Our target, a DUF3788 domain-containing protein, had this sequence: MYERMLDKTTPPSDADMLAVIGGAPASAPIAEAWTVLRRFLVETYAIVPTLDSGGKKYGWNLQHRAGSKPLCELYPENGSFTALVILGRAELTQALERLDSFGALVQGALVETPRFHDGCWMYIRVSDPATCQQDVQDLQQLILLKKKPPRKKAQP

Our starting design, a helical minibinder of 67 residues, had this one: QEFENLSDDEKYSRTKKEVEQSYDVADMAAEIGLDPQAVAQAYSQMTPEEQRAFRYMIEGMREAAAQ

Predicted structure:
Amino acid sequence: MYERMLDKTTPPSDADMLAVIGGAPASAPIAEAWTVLRRFLVETYAIVPTLDSGGKKYGWNLQHRAGSKPLCELYPENGSFTALVILGRAELTQALERLDSFGALVQGALVETPRFHDGCWMYIRVSDPATCQQDVQDLQQLILLKKKPPRKKAQP
Amino acid sequence: QEFENLSDDEKYSRTKKEVEQSYDVADMAAEIGLDPQAVAQAYSQMTPEEQRAFRYMIEGMREAAAQ
């Protein structure tokens, strides 16, 4: 079990979440990957995430929605982070059609994740400093399958 | 059924809890030598009553193995 942020009396700041992910030198690239993914969500979709306590086991997380549509939830962990990405039937079909374009982590999630109520609920843990850049690129591609980027302002 | 009358947000919340439980059950299954992927798959197809019974059974097996 990854060490999540479980104290619901202490809502974390953005800095607190980064410190947990990148608290050791070996995990600094993973904190950078988290930052890249957070920036992508803000710059592409103008999302202000909702901070959620995550109950007893899953801990503090950032819920990202485009209108009523969930795009992802991000869970900071000691030395890693987990992204929850949900694909409906059509989105999963599209992802599976280009399965070989993803790295091993996301390929495994797409193939192995069971379905609940027509959704494929993938908890994808980004924990390997050697692959985390690819993992974030793959996560961005999954999110793009879920929602086309909106029209940009003159200065996004 | 009451689930179908829930708002989209309530359906999301309930389904998320069910999914989280399936991963918890799979972790316990791995501790006792069962295939965690197969267990998560089977759990996802169970009714809520079957899921509760399965969680009870798996927890009991884990406790017996720890003794």

Let's begin with the site. The target's strands supplied Pro70, Glu73, Tyr75, Ile86, Trp121 and Tyr123, its loops added Lys57, Tyr58, Pro114, Phe116 and His117, and a helix carried Glu112. Every structure and binding effect I'll describe was predicted by a model, and none was measured in an experiment. Each trial was built on the best design so far, which I'll call the reference, and compared with it. The starting design could not be placed reliably on the target.

In the first trial, the p.Glu18Ile variant, the predicted interaction with the target was essentially unchanged. An acid on the binder's first helix became a branched hydrophobic residue, but neither version settled into a trustworthy pose, so there were no contacts to interpret. The starting design remained the reference.

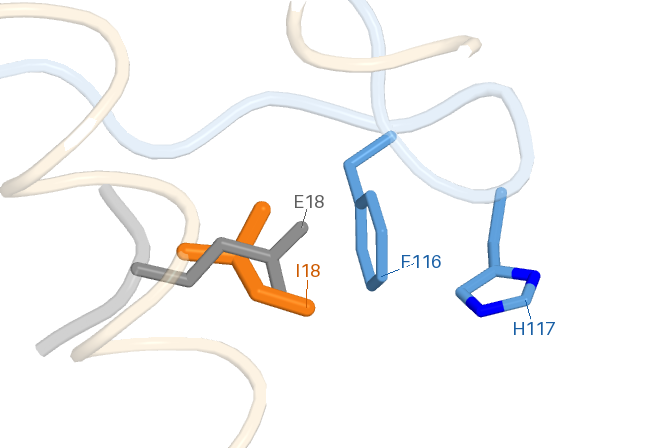
Here is p.Glu18Ile, with the old side chain in gray, the new one in orange, and target residues Phe116 and His117 in blue. The close-ups each come from a single predicted structure, whose polar contacts are dashed; the text counts only contacts that most of the models share.

With p.Glu20Arg introduced, the predicted affinity of the binder rose sharply. The complex now had a well-defined pose, in which Arg20, on the first helix, lay against the target's Tyr58 and hydrogen-bonded to its Tyr75. Arginine offers a long chain and a flat, hydrogen-donating tip, which plausibly suited these tyrosines better than a carboxylate. This became the reference.

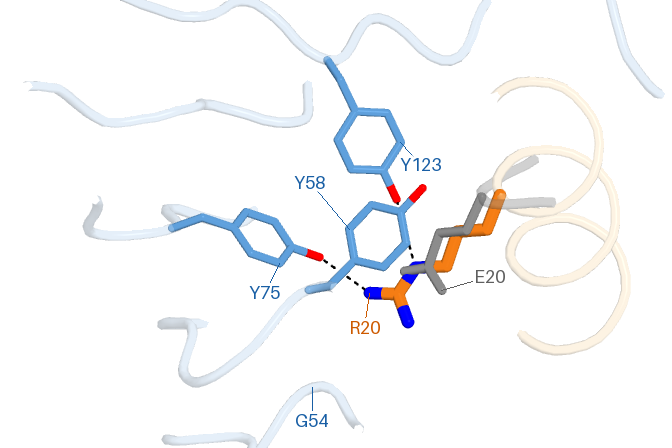
This is p.Glu20Arg with target residues Tyr58, Tyr75 and Tyr123.

When p.Tyr12Arg was modeled, the complex was destabilized. Tyr12, on the first helix, had nestled against the target's Pro70, Ile86 and Trp121 and hydrogen-bonded to its Glu73. Arginine kept only Pro70 and Trp121, and brought a positive charge near the target's Arg65. Lost contacts and repulsion probably both contributed.

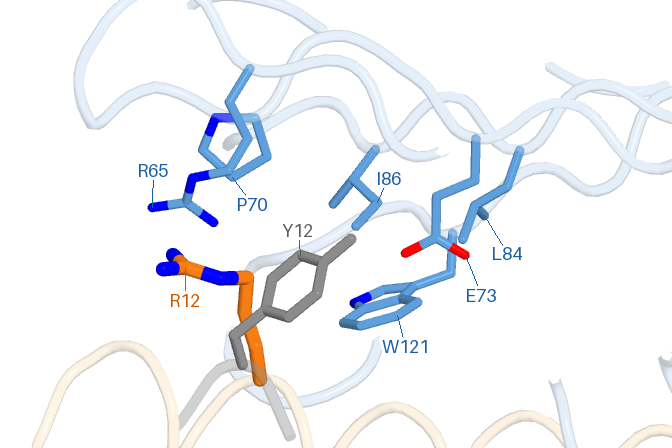
We see p.Tyr12Arg among target residues Arg65, Pro70, Glu73, Ile86 and Trp121.

With p.Thr15Phe/p.Asp27Leu applied, binding was predicted to be greatly reduced. Along the first helix, Thr15 had rested against the target's His117 and Trp121, while Asp27 formed a salt bridge with its Lys57. No reliable pose remained. The phenyl ring may have been too bulky, and leucine could not supply the charge, but this trial did not separate those effects.

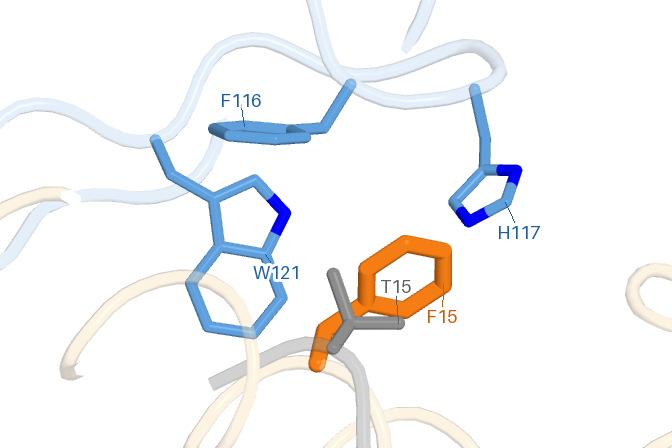
The substitution p.Thr15Phe appears with target residues Phe116, His117 and Trp121.

The next trial, p.Tyr12His, was modeled as probably a worse binder. Of the tyrosine's four target partners, histidine retained only Trp121. The binder's Asp24 and the backbone of its Arg20 gained hydrogen bonds to the target's Tyr58, but these apparently did not make up for the smaller ring's shorter reach.

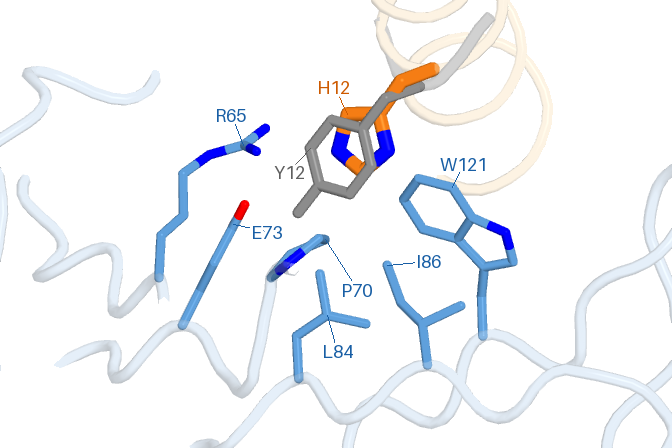
Here is p.Tyr12His with target residues Pro70, Glu73, Ile86 and Trp121.

In the p.Lys16His/p.Glu18Ser variant, the computed association with the target was far weaker than in the reference. On the first helix, Lys16 had formed a salt bridge with the target's Glu73 and leaned on its Trp121, while Glu18 touched the target's Phe116 and hydrogen-bonded to its His117. The variant could not be positioned with confidence. Both replacements were shorter and largely uncharged, and either could have been responsible.

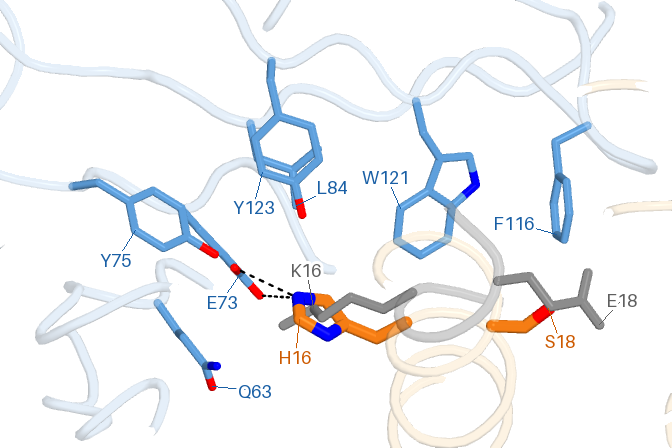
The pair p.Lys16His/p.Glu18Ser is drawn with target residues Glu73, Phe116 and Trp121.

In the p.Lys16Arg variant, the predicted interaction was greatly weakened. The positive charge was conserved, yet the pose that had put lysine against the target's Glu73 and Trp121 gave way to an uncertain one. I infer that shape mattered as well as charge, with lysine's compact tip fitting where a broad guanidinium did not.

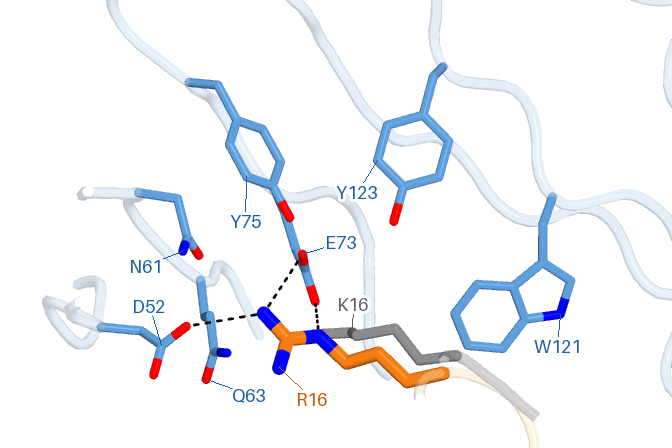
This is p.Lys16Arg among target residues Gln63, Glu73, Tyr75 and Trp121.

With p.Asp9Thr/p.Ala40Lys introduced, the computed affinity rose. On the first helix, Asp9 had only grazed the target's Arg65, and threonine made no lasting contact. On the second, Ala40 had scarcely reached the target's Pro114, whereas lysine packed against it, and the binder's Tyr43 also gained contact with the target's Phe116. Added packing was a plausible explanation, though neither substitution was tested alone. Both entered the reference.

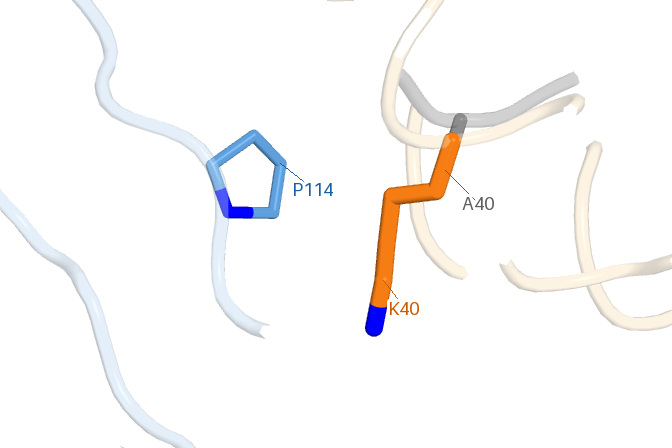
We see p.Ala40Lys beside the target's Pro114.

When p.Phe3Leu/p.Thr15Ile was modeled, the complex was destabilized. In a binder loop, Leu3 touched the target's His117 as phenylalanine had. Ile15 kept the target's His117 and Trp121 but lost threonine's contact with Phe116. Elsewhere, binder Lys16 gained packing against target Glu73, and binder Tyr23 a hydrogen bond to the backbone of target Tyr123. A poorer fit along the target's aromatic loop may have outweighed those gains.

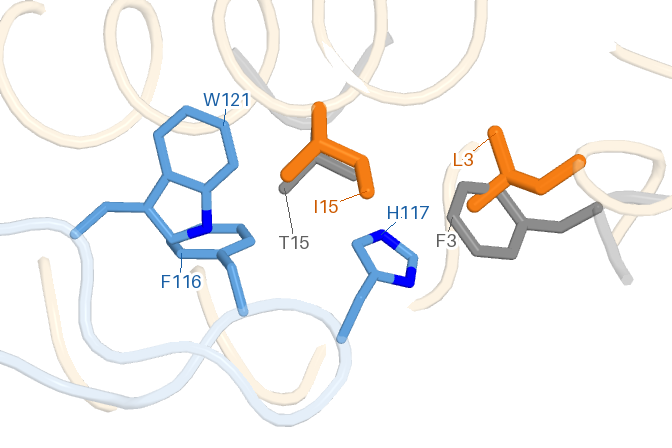
The pair p.Phe3Leu/p.Thr15Ile appears with target residues Phe116, His117 and Trp121.

With p.Phe3Glu/p.Asp24Glu applied, binding was expected to be much reduced. Glu3 gave up the phenylalanine's contact with the target's His117. On the first helix, Asp24 had formed a salt bridge with the target's Lys57, which glutamate merely brushed despite carrying the same charge. Its extra methylene may have misplaced the carboxylate, although either loss could have mattered.

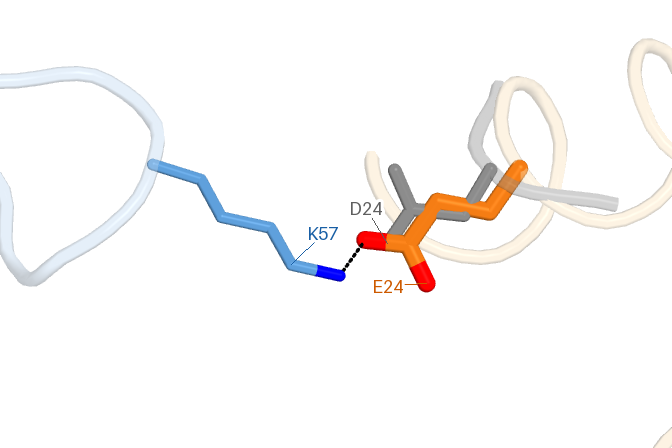
Here is p.Asp24Glu beside the target's Lys57.

For p.Arg20Glu/p.Ser44Gln, the prediction was that this was probably a far worse binder. In the reference, Arg20 lay against the target's Tyr58 and hydrogen-bonded to both its Tyr75 and Tyr123, while Ser44, on the second helix, sat against the target's Pro114 and Phe116. The variant had no dependable pose. Undoing the earlier gain at position 20 was a likely cause, and the larger glutamine may have added crowding.

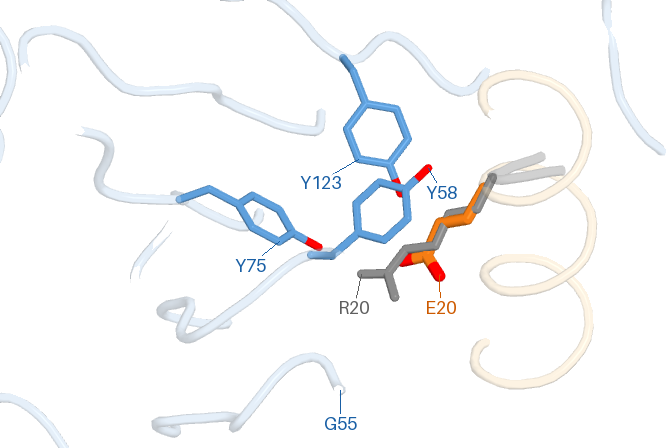
This is p.Arg20Glu with target residues Gly55, Tyr58, Tyr75 and Tyr123.

In the p.Phe3Val variant, the modeled hold on the target was weaker than in the reference. Phenylalanine had reached from its loop to the target's His117, whereas the short valine found no consistent partner. Because this substitution came alone, it suggested that the ring was useful, and that its removal may have contributed to the two earlier results involving position 3.

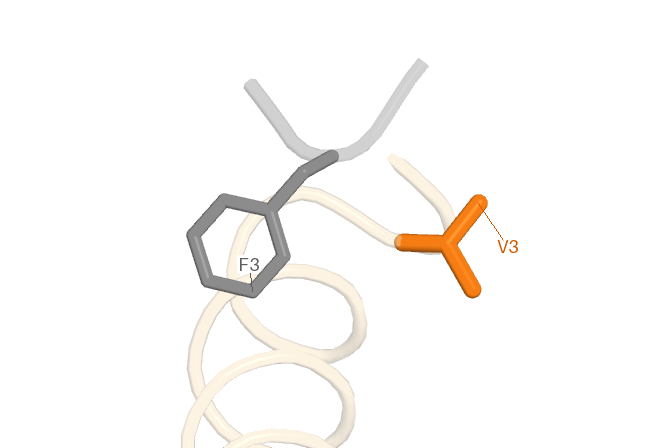
We see p.Phe3Val with the old binder laid onto the new pose and no target residue close enough to draw.

In the p.Ser44Ala/p.Arg62Val variant, the predicted interaction was strengthened. Ala44 sat against the target's Pro114 and Phe116 as serine had, and a methyl group may have suited that nonpolar surface better. Position 62, on the third helix, had no regular contact with the target before or after. The binder's Tyr23 and Gln41 gained hydrogen bonds to the target's backbone at Tyr123 and Glu112, respectively, while its Tyr43 left Phe116. I can't divide the credit between the substitutions, and both were carried into the new reference.

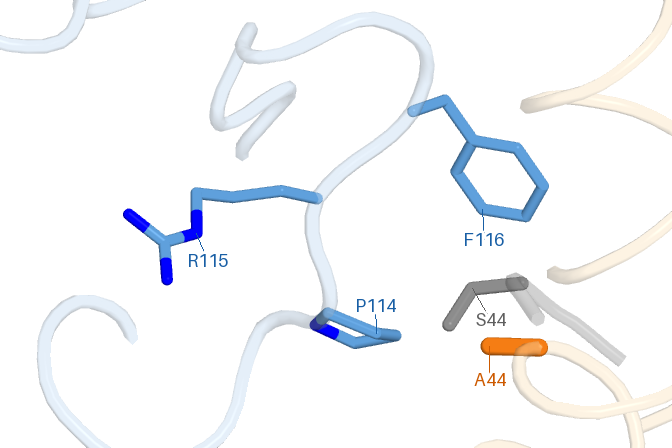
The substitution p.Ser44Ala is drawn with target residues Pro114, Arg115 and Phe116.

With p.Thr9Asp/p.Leu34Ile introduced, the predicted affinity held about steady. The restored Asp9 again just skimmed the target's Arg65, and position 34, in a binder loop, engaged the target with neither side chain. This hinted that Lys40 had mattered more than Thr9 in their shared gain, though the second substitution clouded the comparison. The reference stayed as it was.

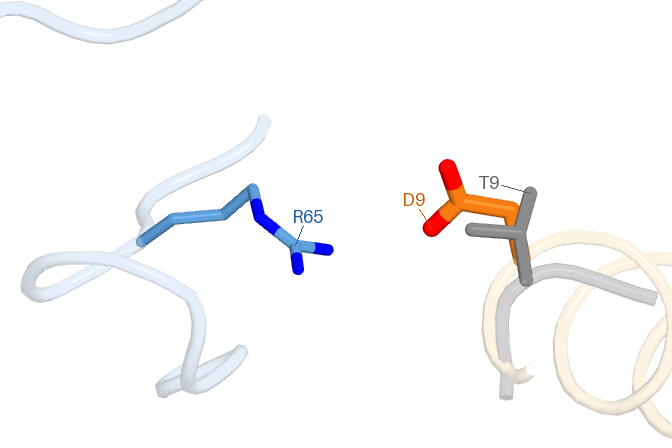
Here is p.Thr9Asp beside the target's Arg65.

When p.Arg20Glu was modeled on its own, the complex was strongly destabilized. This time a pose survived. Glutamate still lay against the target's Tyr58 and made a backbone hydrogen bond to it, but arginine's bonds to Tyr75 and Tyr123 were gone. Binder Tyr23 also lost its bond to the backbone of target Tyr123, and binder Asp24 its packing against target Lys57. A new bond from binder Lys16 to target Tyr75 did not compensate. Arg20 thus seemed to steady its neighbors too.

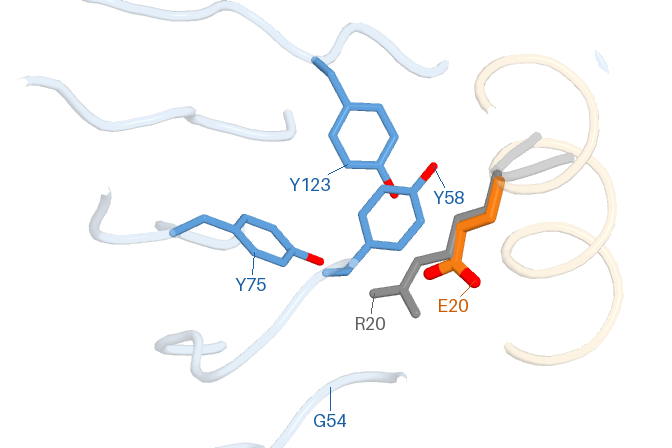
We see p.Arg20Glu among target residues Gly54, Tyr58, Tyr75 and Tyr123.

With p.Lys16Val/p.Gln37Asn applied, modeled binding was severely reduced, and no credible pose emerged. Valine could not replace lysine's salt bridge to the target's Glu73. On the second helix, Gln37 had touched the target's Glu112 and hydrogen-bonded to its backbone, perhaps beyond asparagine's reach. The result fitted the sensitivity we saw at position 16, without ruling out a cost at 37.

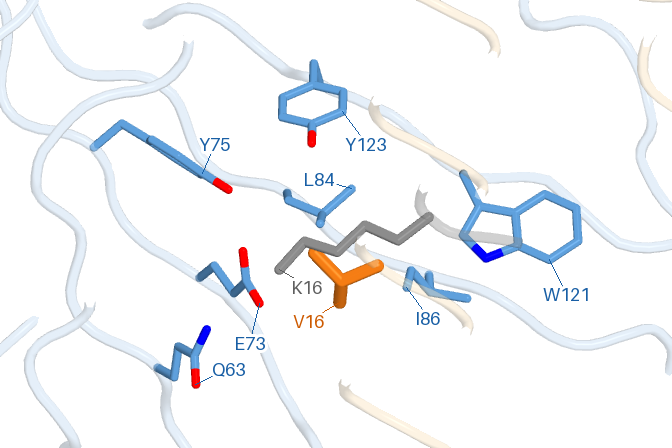
This is p.Lys16Val with target residues Glu73, Tyr75 and Trp121.

The p.Arg20Asn/p.Lys40His trial gave what was, by prediction, probably a worse binder. Asn20 kept the packing against the target's Tyr58, added a backbone hydrogen bond to it, and still bonded to Tyr123, but missed Tyr75. His40, like lysine, touched the target's Pro114. The binder's Asp24 gained a bond to Tyr58, while its Val19 lost packing and its Tyr23 a hydrogen bond, both with target Tyr123. The short amide may have only partly replaced arginine, though histidine could have shared the blame.

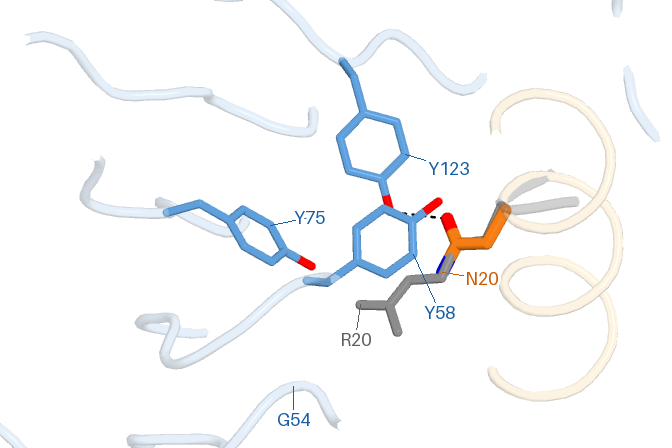
The substitution p.Arg20Asn appears with target residues Tyr58, Tyr75 and Tyr123.

In the p.Glu18Asp/p.Gln41Met variant, the predicted association was far weaker than in the reference. Asp18 stayed against the target's Phe116 but lost glutamate's hydrogen bond to His117. On the second helix, Met41 packed against the target's Pro114 in place of glutamine's bond to the Glu112 backbone. Each substitution removed a hydrogen bond, and the new nonpolar contact was apparently a poor exchange.

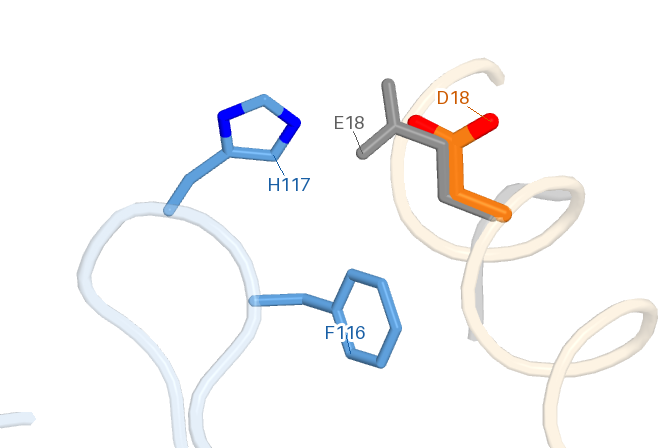
Here is p.Glu18Asp with target residues Phe116 and His117.

In the p.Tyr23His/p.Lys40Phe variant, the computed interaction was greatly weakened. Tyr23, on the first helix, had hydrogen-bonded to the target's backbone at Trp121 and Tyr123. Histidine still rested against Tyr123 but made neither bond, while Phe40 kept lysine's contact with the target's Pro114. Binder Arg20 also lost its bond to target Tyr123, and binder Asp24 its packing against target Lys57. The missing tyrosine hydroxyl seemed the likelier cause, although it was not isolated.

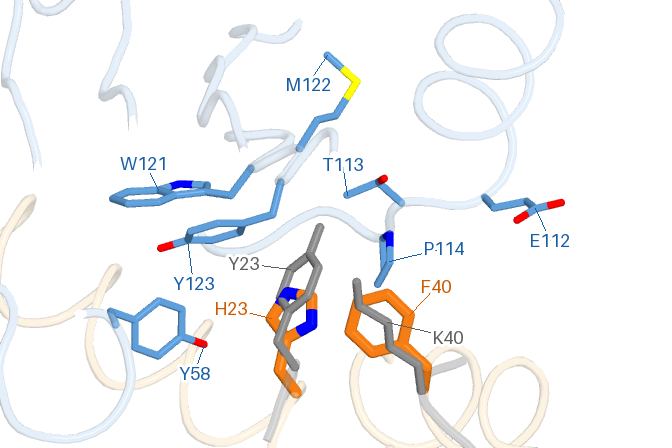
The pair p.Tyr23His/p.Lys40Phe is drawn with target residues Pro114, Trp121, Met122 and Tyr123.

That left p.Asp9Thr/p.Glu20Arg/p.Ala40Lys/p.Ser44Ala/p.Arg62Val as the best design, with a confidently modeled interface and far better predicted binding than the start. Its sequence was: QEFENLSDTEKYSRTKKEVRQSYDVADMAAEIGLDPQAVKQAYAQMTPEEQRAFRYMIEGMVEAAAQ

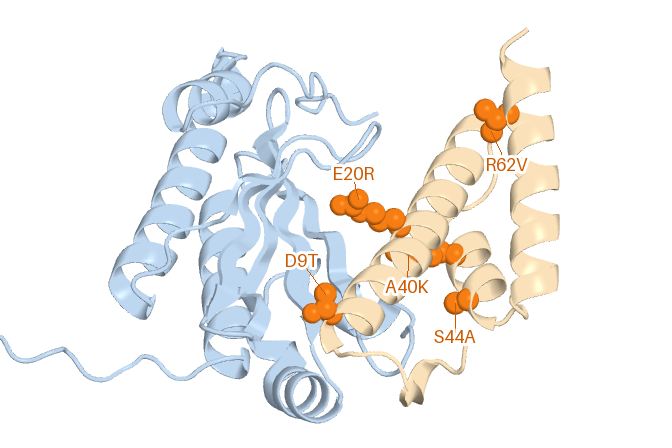
This is the whole final complex, with the target in pale blue, the binder in pale orange, and side chains that differ from the start as orange spheres.

So what did this target want? The predictions favored a first helix with Arg20 among the target's tyrosines, Lys16 paired with its Glu73, and Tyr12 covering its Pro70, Ile86 and Trp121, helped by a loop Phe3 against its His117. Single substitutions supported all four choices.

On the less direct evidence of paired substitutions, they favored a small Thr15 and a long, acidic Glu18 beside the target's aromatic loop, Tyr23 bonding to its strand backbone, and Asp24 and Asp27 facing its Lys57. On the second helix, they favored glutamines at 37 and 41 for the target's Glu112 backbone, with Lys40 and a small Ala44 against its Pro114. The binder's Val19 and Ser22 also met the target's Phe116, but were never varied.

The predictions argued against an acid at binder position 20, a positive charge at 12, and shorter side chains that surrendered hydrogen bonds. Even lysine to arginine at 16 was costly, so the designs they favored matched this surface in length and shape as well as in charge.